Antibody Fv variants against an FMN-binding domain-containing protein

The target is an FMN-binding domain-containing protein from Eubacteriales, or possibly one domain of it. Its site consists mostly of loops, bordered by parts of helices and strands.

Target sequence: MSVCLLVALTACGGTSQSKLQDGTYEGQSTPDSRGGYGIVKIEVKDGKIESAEFLQYNADGSLKDESYGKDSGEENYKKAQAALEASKQYAEKLVETQDVEKVDSITGATSSWKAFQEAAKDALAKAKGGK

Starting antibody Fv: VH: EVQLVQSGAEVKKPGESLKISCKGSGYSFTNLIIGWVRQMPGKGLEWMGYINFGLNFARYSEKFKVQVTISADKSISTAYLQWSSLKASDTAMYYCARMTSGYHGDPYLDVWGQGTLVTVSS VL: DIVMTQTPLSLSVTPGQPASISCRSSQSSDDYDDPLFAHWYLQKPGQSPQLLIYETSNRFSGVPDRFSGSGSGTDFTLKISRVEAEDVGVYYCMQIYSGSNTFGQGTKVEIK

Co-folded model of the target and the binder:
């Protein structure tokens, strides 16, 4: 590595934190107390997040869908489904803000928010340097 | 049919290390999750944590996070519970159980081992 | 921390009569962003625990239909429609939510 390249790291346009390499990337959260986890998929185009998707999984690898929370009683099922629906906004907000640190938690979807944060940061780390 | 067979009873002194095992049989354990449950003499059940064999990831309840190590050897379908330095208060029955995720996303313990009695006394 | 409270802690039942065990979470359903279920286990004298009811109301394979579970919000119930001698032991409810897995204190069921 030349001395000019090391100096250029501080003088080059943009920082590595804000510069995303074009491509598709996937990040995953660590499992929670239920063994569940989240996956964030992003598409980067022209250095920007073009699209994002947040998927949440049960411990056995099945997708959390309309059956999530079913048979927990009507009240608990409605809350679980509302949380799952609200959590879809996290990927939308990531695309809108271009900054995972600006995606705030939503009341009633805090566990999903934690999984989203971990998975999105994992995906973005890969987009910033192939890591 | 899945079965969980635990290692035999242990009599130990304070300060000694110990590693007890839970061996599964019957099916592949590549997607298996094994939980550990403590029962102190005359007391109820306490959740300790789990290990996911597929992800090689262990999660602990806060009470036990620094007291034990949960691990697995996937090649022999075996989960472990380990102490680096036993205390008299670790005297208990220890159960392993398969933690399976129900269709509706909430895990439960459907297959239980026979238990391992650990006695720690001077 | 989440506390699971079982009532009663002890139950003495004439054979053939019904029994009911309640389990209540200290977590409010309004404070909870994951589904709230109860799972029920029986530990017969000298035995490992065994699953009876999973996800609040589903009987595990081989469990007699005299056992039923129900609940909503933070309140859950196990019922035995006609208690038999083989039903003696300690019954535990369990819940998993938000970073915590908790068993209730247990309910000892005896035949009188």
């Amino acid at each position: 590595m030349s001395v000019c390249l090391l100096v250029a790291l501080t003088a080059c346009g943009g920082t590595s934190q804000s510069k995303l390499q074009d491509g598709t990337y996937e990040g995953q959260s660590t499992p929670d107390s239920r063994g569940g986890y989240g996956i964030v998929k992003i598409e980067v185009k022209d250095g920007k997040i073009e699209s994002a998707e947040f998927l949440q999984y049960n411990a056995d690898g099945s997708l959390k869908d309309e059956s999530y929370g079913k048979d927990s009683g009507e009240e608990n099922y409605k809350k679980a489904q509302a949380a799952l629906e609200a959590s879809k906004q996290y990927a939308e907000k990531l695309v809108e803000t271009q900054d995972v640190e600006k995606v705030d938690s939503i009341t009633g979807a805090t566990s999903s928010w934690k999984a989203f944060q971990e998975a999105a940061k994992d995906a973005l780390a890969k987009a910033k340097g192939g890591k | 049919e899945v079965q969980l067979v635990q290692s035999g009873a242990e009599v130990k002194k304070p300060g000694e290390s110990l590693k007890i095992s839970c061996k599964g049989s019957g099916y592949s354990f590549t997607n298996l999750i094994i939980g550990w449950v403590r029962q102190m003499p005359g007391k109820g059940l306490e959740w300790m944590g789990y290990i996911n064999f597929g992800l090689n990831f262990a999660r602990y309840s806060e009470k036990f996070k620094v007291q034990v190590t949960i691990s697995a050897d996937k090649s022999i379908s075996t989960a472990y519970l380990q102490w680096s330095s036993l205390k008299a208060s670790d005297t208990a029955m220890y159960y392993c159980a398969r933690m399976t995720s129900g269709y509706h996303g909430d895990p439960y313990l459907d297959v239980w081992g026979q238990g391992t009695l650990v006695t720690v006394s001077s | 921390d989440i506390v699971m409270t079982q009532t009663p802690l002890s139950l003495s039942v004439t054979p053939g009569q019904p029994a009911s065990i309640s389990c209540r979470s200290s977590q409010s359903s309004d404070d909870y962003d994951d589904p709230l279920f109860a799972h029920w286990y029986l530990q017969k004298p000298g035995q490992s625990p065994q699953l009876l009811i999973y996800e609040t109301s589903n009987r595990f394979s081989g469990v007699p239909d005299r056992f039923s579970g129900s609940g909503s919000g933070t309140d859950f119930t196990l019922k035995i429609s006609r208690v038999e001698a083989e039903d003696v032991g300690v019954y535990y409810c369990m819940q998993i939510y938000s970073g915590s897995n908790t068993f209730g204190q247990g309910t000892k069921v005896e035949i009188k």

The site's loops include target residues T30–G35, N58–G61, S67–S72 and I106–A109. Numbering runs sequentially along each chain and follows no antibody scheme. All structures and binding changes here are computed, and none has been measured. Each design is built on and compared with the reference, the best design so far, initially the starting Fv.

1. Is heavy-chain I33V a neutral change as far as binding goes? Prediction: Yes, neutral. The CDR-H1 isoleucine rests against target A59, which the shorter valine only grazes. That small hydrophobic contact seems to contribute little, and the reference stays.

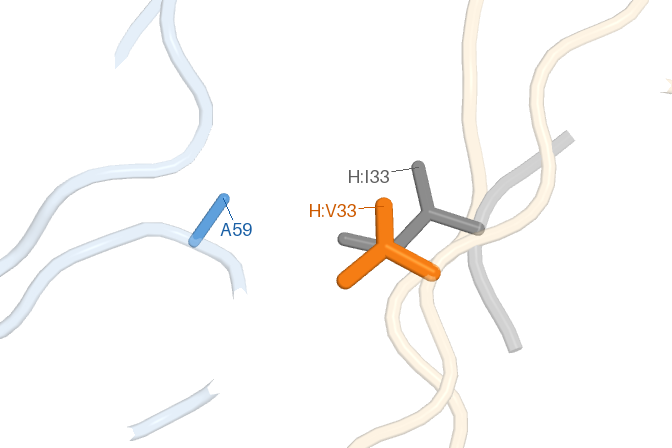
Heavy-chain I33V beside target A59, with the old side chain gray, the new one orange and the target blue. In every panel, a dashed line is a polar contact in that particular model; the text goes by what most predictions agree on, which may be fewer bonds.

2. Say we put heavy-chain S101Y into the binder. Gain, loss, or no real change? Prediction: Loss. The CDR-H3 serine lightly touches target N58, A59 and D60. Tyrosine lies against target A59 and hydrogen-bonds to the target R34 backbone, while heavy-chain Y50 and N52 gain hydrogen bonds too. These contacts do not explain the loss, though fitting a bulky ring here may carry a cost.

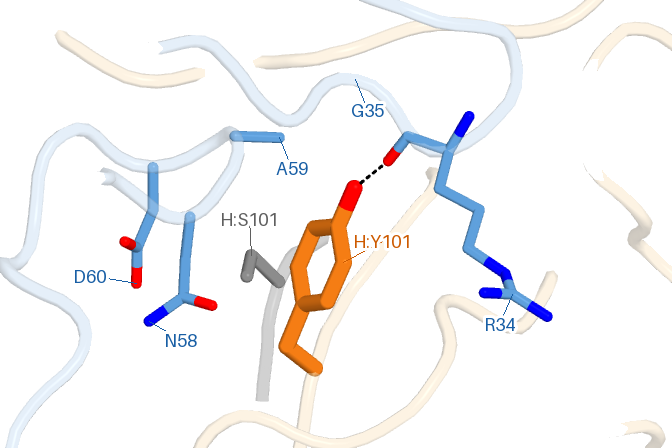
Heavy-chain S101Y with target R34, G35 and N58–D60.

3. Is light-chain N101P expected to increase affinity? Prediction: No; a large decrease is expected. The CDR-L3 asparagine just reaches target S33, and the variant cannot be placed reliably on the target. Proline restricts the backbone and lacks an amide hydrogen, so it may distort the loop.

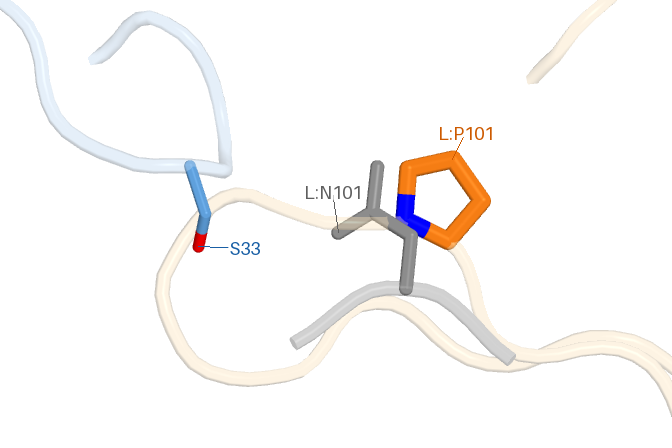
Light-chain N101P near target S33, with the variant laid onto the earlier pose.

4. True or false: heavy-chain N52S + light-chain F37Y would outperform the reference. Prediction: False, the two would roughly tie. Serine gives up the asparagine's faint contact with target A59. Tyrosine keeps the phenylalanine's contact with target S72 and adds hydrogen bonds to the backbone of target G69 and K70. The effects may be small or may cancel, and neither mutation is kept.

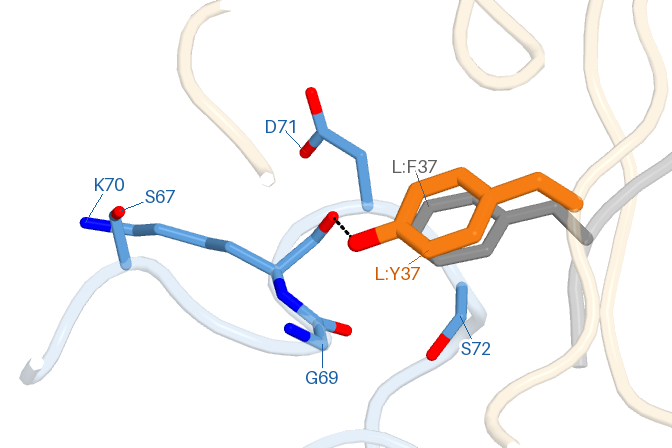
Light-chain F37Y with target S67 and G69–S72.

5. Is heavy-chain S101Y + light-chain S98E neutral for binding? Prediction: No, it is strongly detrimental. The heavy-chain serine skims target N58–D60, and the light-chain serine skims target S33. The variant yields no trustworthy pose to compare. Since the tyrosine alone is less damaging in design 2, the larger, charged glutamate probably adds to the harm.

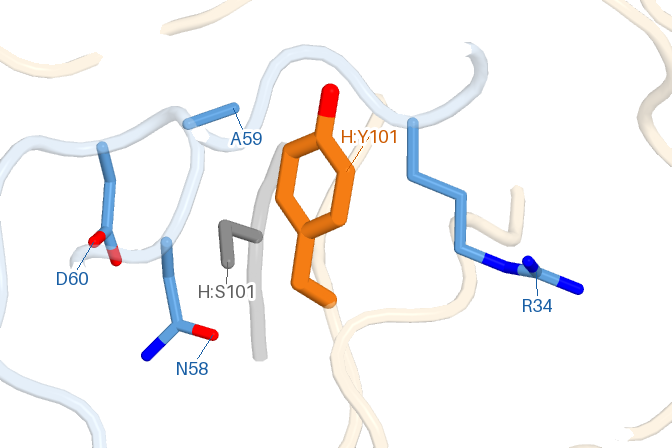
Heavy-chain S101Y with target R34 and N58–D60.

6. Say we introduce heavy-chain G54R. Gain, loss, or no real change in binding? Prediction: Gain. The CDR-H2 glycine has no lasting contact with the target. Arginine hydrogen-bonds to target Y37 and to the backbone of target A59 and D60. Its length and hydrogen-bond donors appear to bridge a gap that glycine leaves open. This design becomes the reference.

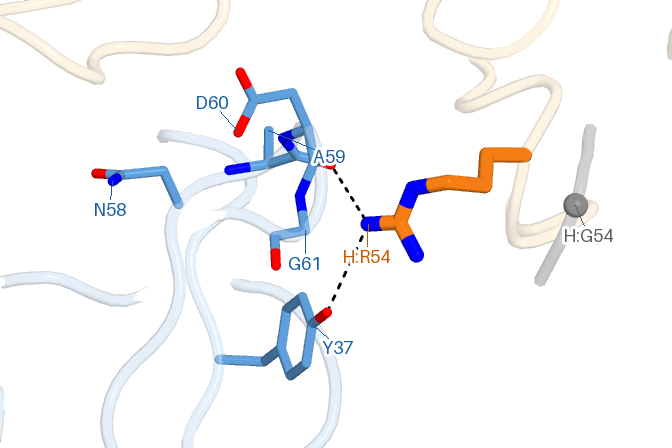
Heavy-chain G54R with target Y37 and N58–G61.

7. Is heavy-chain M99L + S101M + G105D expected to increase affinity? Prediction: No; a large decrease is expected. In the reference CDR-H3, M99 lies against target R34, S101 shares a backbone hydrogen bond with target A59 and touches target D60, and G105 grazes target S72. The variant's pose is too uncertain to interpret, and no single mutation can be blamed.

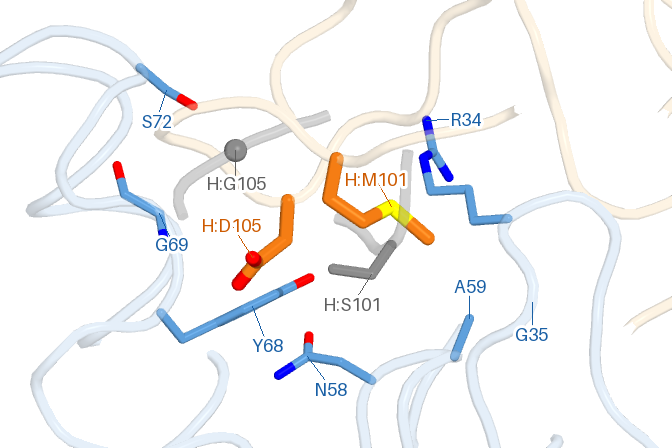
Heavy-chain S101M + G105D laid onto the earlier pose, near target R34, A59, Y68 and S72.

8. True or false: heavy-chain G105V + light-chain Y32D + light-chain Y97S would outperform the reference. Prediction: True, it would. Where glycine only brushes target S72, valine hydrogen-bonds to it through the backbone and packs against target Y68. Light-chain Y32 contacts target K79 and G108; the aspartate replacing it hydrogen-bonds to the target G108–T110 backbone and T110 side chain. A carboxylate plausibly suits this spot, since backbone amides are exposed where a helix begins. Light-chain Y97S loses a backbone hydrogen bond to target S33. The mutations' shares cannot be separated, and all three enter the reference.

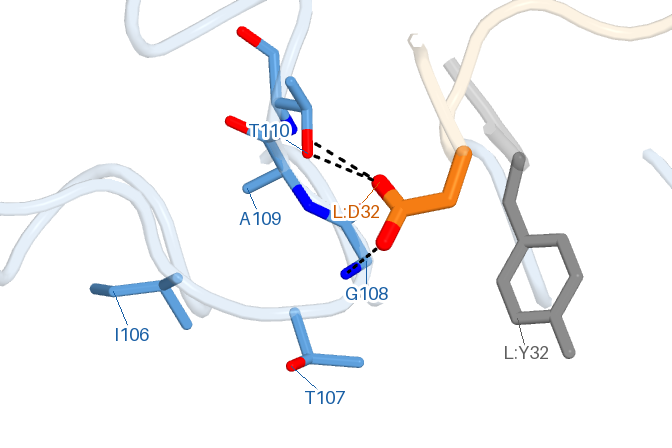
Light-chain Y32D with target I106–T110, the old binder laid onto the new pose.

9. Is heavy-chain H104S a neutral change for binding? Prediction: Yes, neutral. The CDR-H3 histidine leans on target D71 and hydrogen-bonds to its backbone, whereas serine only skims that loop. Light-chain N58 picks up a bond to the same backbone, perhaps compensating, while heavy-chain R54 loses its bond to target D60. The reference is unchanged.

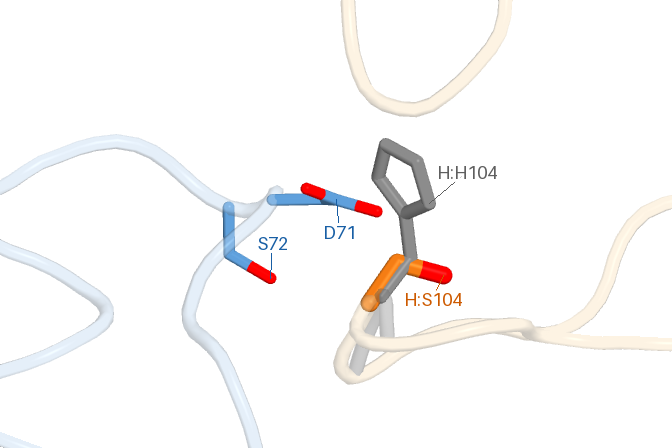
Heavy-chain H104S with target D71 and S72.

10. Say we make heavy-chain H104S + light-chain N101T. Gain, loss, or no real change? Prediction: Gain. Serine again cedes the target D71 bond to light-chain N58. Threonine loses the asparagine's bond to the target S33 backbone, while light-chain D31 gains one to target T110. Comparison with design 9 points to the threonine, at least alongside this serine, although its own contacts do not explain the benefit. Both mutations join the reference.

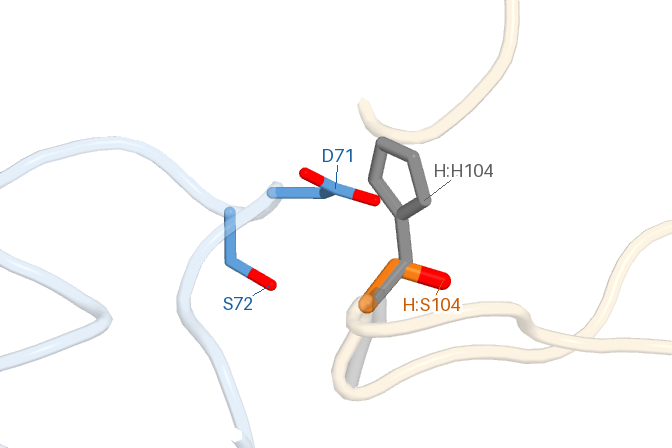
Heavy-chain H104S beside target D71 and S72.

11. Is heavy-chain Y50N + light-chain F37Q expected to raise affinity? Prediction: No; a decrease is expected. The tyrosine hydrogen-bonds to the target D32 backbone and covers target S33 and G35, while asparagine scarcely reaches S33. Glutamine likewise loosens the phenylalanine's contact with target N76. Losing either aromatic ring could be responsible, and a new salt bridge from light-chain D31 to target R34 evidently does not compensate.

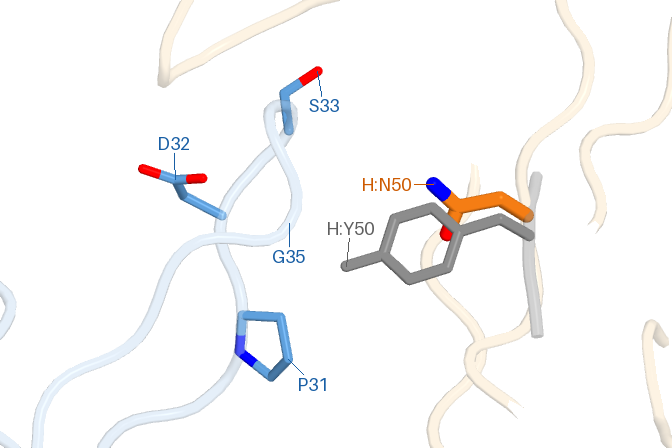
Heavy-chain Y50N with target P31–S33 and G35.

12. True or false: heavy-chain R59L + light-chain D31Q + light-chain E55I would bind better than the reference. Prediction: False, it would underperform. Leucine and isoleucine preserve packing but lose hydrogen bonds to the target P31 backbone and target S72, respectively. Glutamine still bonds to target T110, but trades the aspartate's hold on the target G108–T110 backbone for contacts at target S111 and K114. Any of these polar losses may matter.

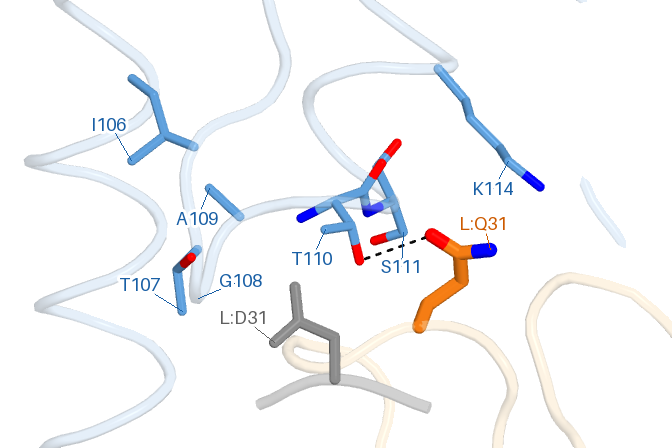
Light-chain D31Q with target I106–S111 and K114.

13. Is heavy-chain R54K + Y103G neutral as far as binding goes? Prediction: No, it is detrimental. Lysine keeps the charge but loses arginine's hydrogen bonds to target Y37 and A59. Glycine retains the backbone pairing with target G69–D71, but not the tyrosine's packing against target S67 and D71. Both losses could contribute.

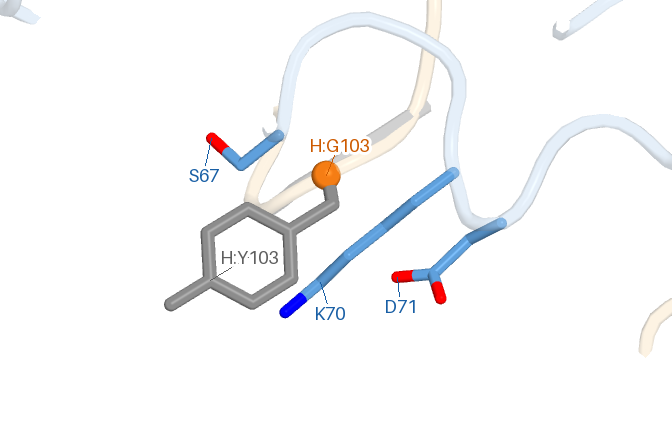
Heavy-chain Y103G with target S67, K70 and D71.

14. Say we build in heavy-chain L55W. Gain, loss, or no real change? Prediction: Loss. Leucine and tryptophan both sit against target Y37, but with tryptophan the neighbouring heavy-chain R54 loses its bond to the target A59 backbone. The large ring may crowd this part of CDR-H2.

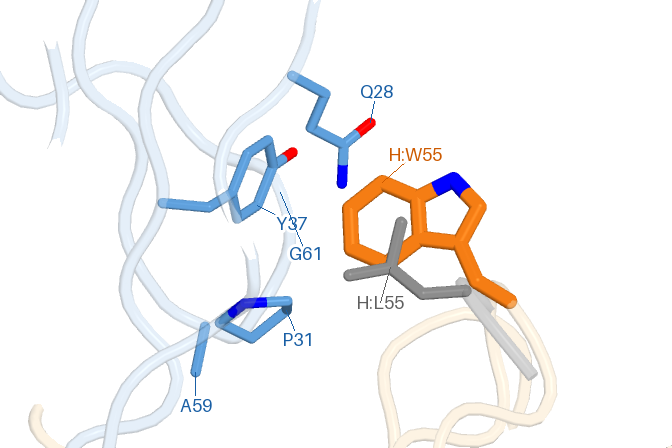
Heavy-chain L55W with target Q28, P31, Y37, A59 and G61.

15. Is heavy-chain F57L + V105T expected to increase affinity? Prediction: No; a decrease is expected. Phenylalanine spans target T30 and P31, while leucine reaches only P31. Threonine, similar to valine in shape but polar, loses the contacts with target Y68 and S72. Reduced hydrophobic packing at either position is a plausible cause, though hydrogen bonds elsewhere also disappear.

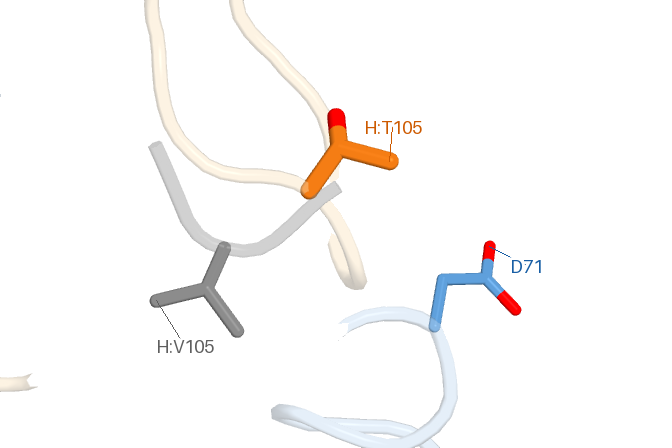
Heavy-chain V105T near target D71, the old binder laid onto the new pose.

16. True or false: heavy-chain N52Y + light-chain D33N would outperform the reference. Prediction: False, it would underperform. Tyrosine gains contacts with target P31, Y37 and G61, but heavy-chain positions 52 and 54 both lose their bonds to target A59. The light-chain aspartate hydrogen-bonds to the target T110–S112 backbone, whereas asparagine merely rests against target A83 and G108. This fits a preference for negative charge at the helix start, although the pair does not isolate it.

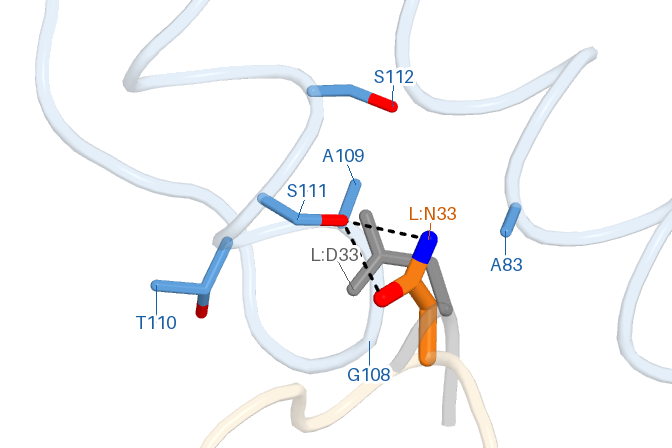
Light-chain D33N with target A83 and G108–S112.

17. Is heavy-chain R54K + heavy-chain P107V + light-chain F37V neutral for binding? Prediction: No, it is detrimental. Lysine again fails to reproduce arginine's bonds to target Y37 and A59. The heavy-chain valine packs against target R34 as proline does, but the light-chain valine keeps little of the phenylalanine's contact with target N76. Shorter reach may be the problem, though an effect of removing proline cannot be excluded.

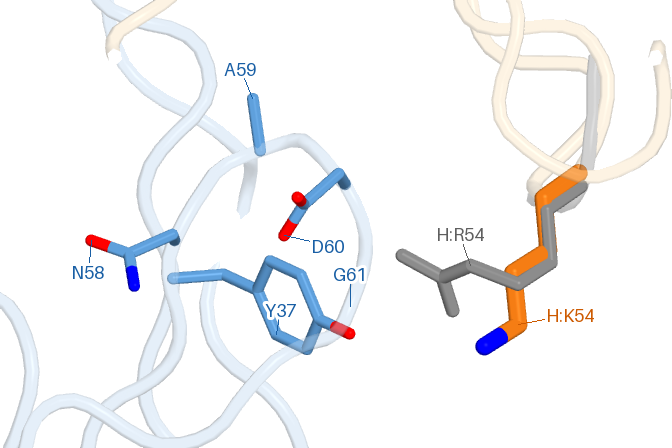
Heavy-chain R54K with target Y37 and N58–G61.

The best overall is design 10, predicted to bind far better than the starting Fv, with a confidently modelled interface. It carries heavy-chain G54R + H104S + G105V and light-chain Y32D + Y97S + N101T.

Final sequence: VH: EVQLVQSGAEVKKPGESLKISCKGSGYSFTNLIIGWVRQMPGKGLEWMGYINFRLNFARYSEKFKVQVTISADKSISTAYLQWSSLKASDTAMYYCARMTSGYSVDPYLDVWGQGTLVTVSS VL: DIVMTQTPLSLSVTPGQPASISCRSSQSSDDDDDPLFAHWYLQKPGQSPQLLIYETSNRFSGVPDRFSGSGSGTDFTLKISRVEAEDVGVYYCMQISSGSTTFGQGTKVEIK

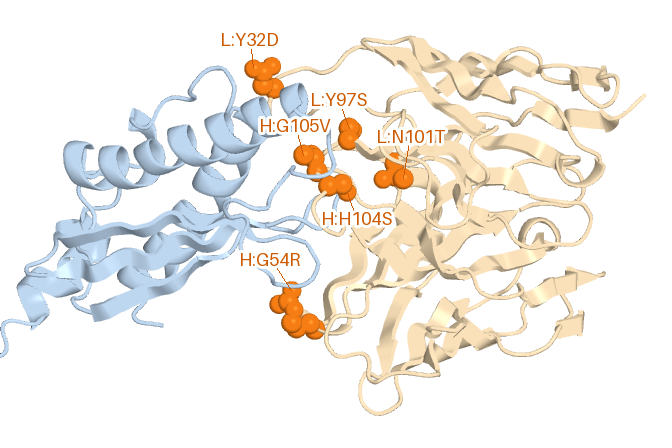
The final complex, with the target pale blue, the binder pale orange and side chains that differ from the start as orange spheres.

The predictions favor a binder that surrounds target R34, with salt bridges from heavy-chain D106 and light-chain D34 and packing from heavy-chain P107 and light-chain I96. Along the rest of that loop, they favor aromatic heavy-chain Y50 and F57 and the hydrogen-bonding heavy-chain R59. Near target Y37 and A59, the preference is for arginine at heavy-chain 54, flanked by asparagine at 52 and leucine at 55.

The models also favor an acidic CDR-L1: light-chain D31 and D33 meet the target G108–S112 backbone, while light-chain D32 pairs with target K79 in the final complex. Heavy-chain Y103 and V105 supply packing and backbone bonds along target S67–S72, helped by polar light-chain E55 and N58, and an aromatic ring at light-chain 37 covers target N76. Threonine is preferred at light-chain 101, alongside serine at heavy-chain 104.

The predictions argue against bulky residues at heavy-chain 101, tryptophan at heavy-chain 55 and proline at light-chain 101. Less certainly, because the evidence comes from combined mutations, they also disfavor lysine at heavy-chain 54, neutralizing light-chain D31 or D33, and removing the aromatic rings of the final interface.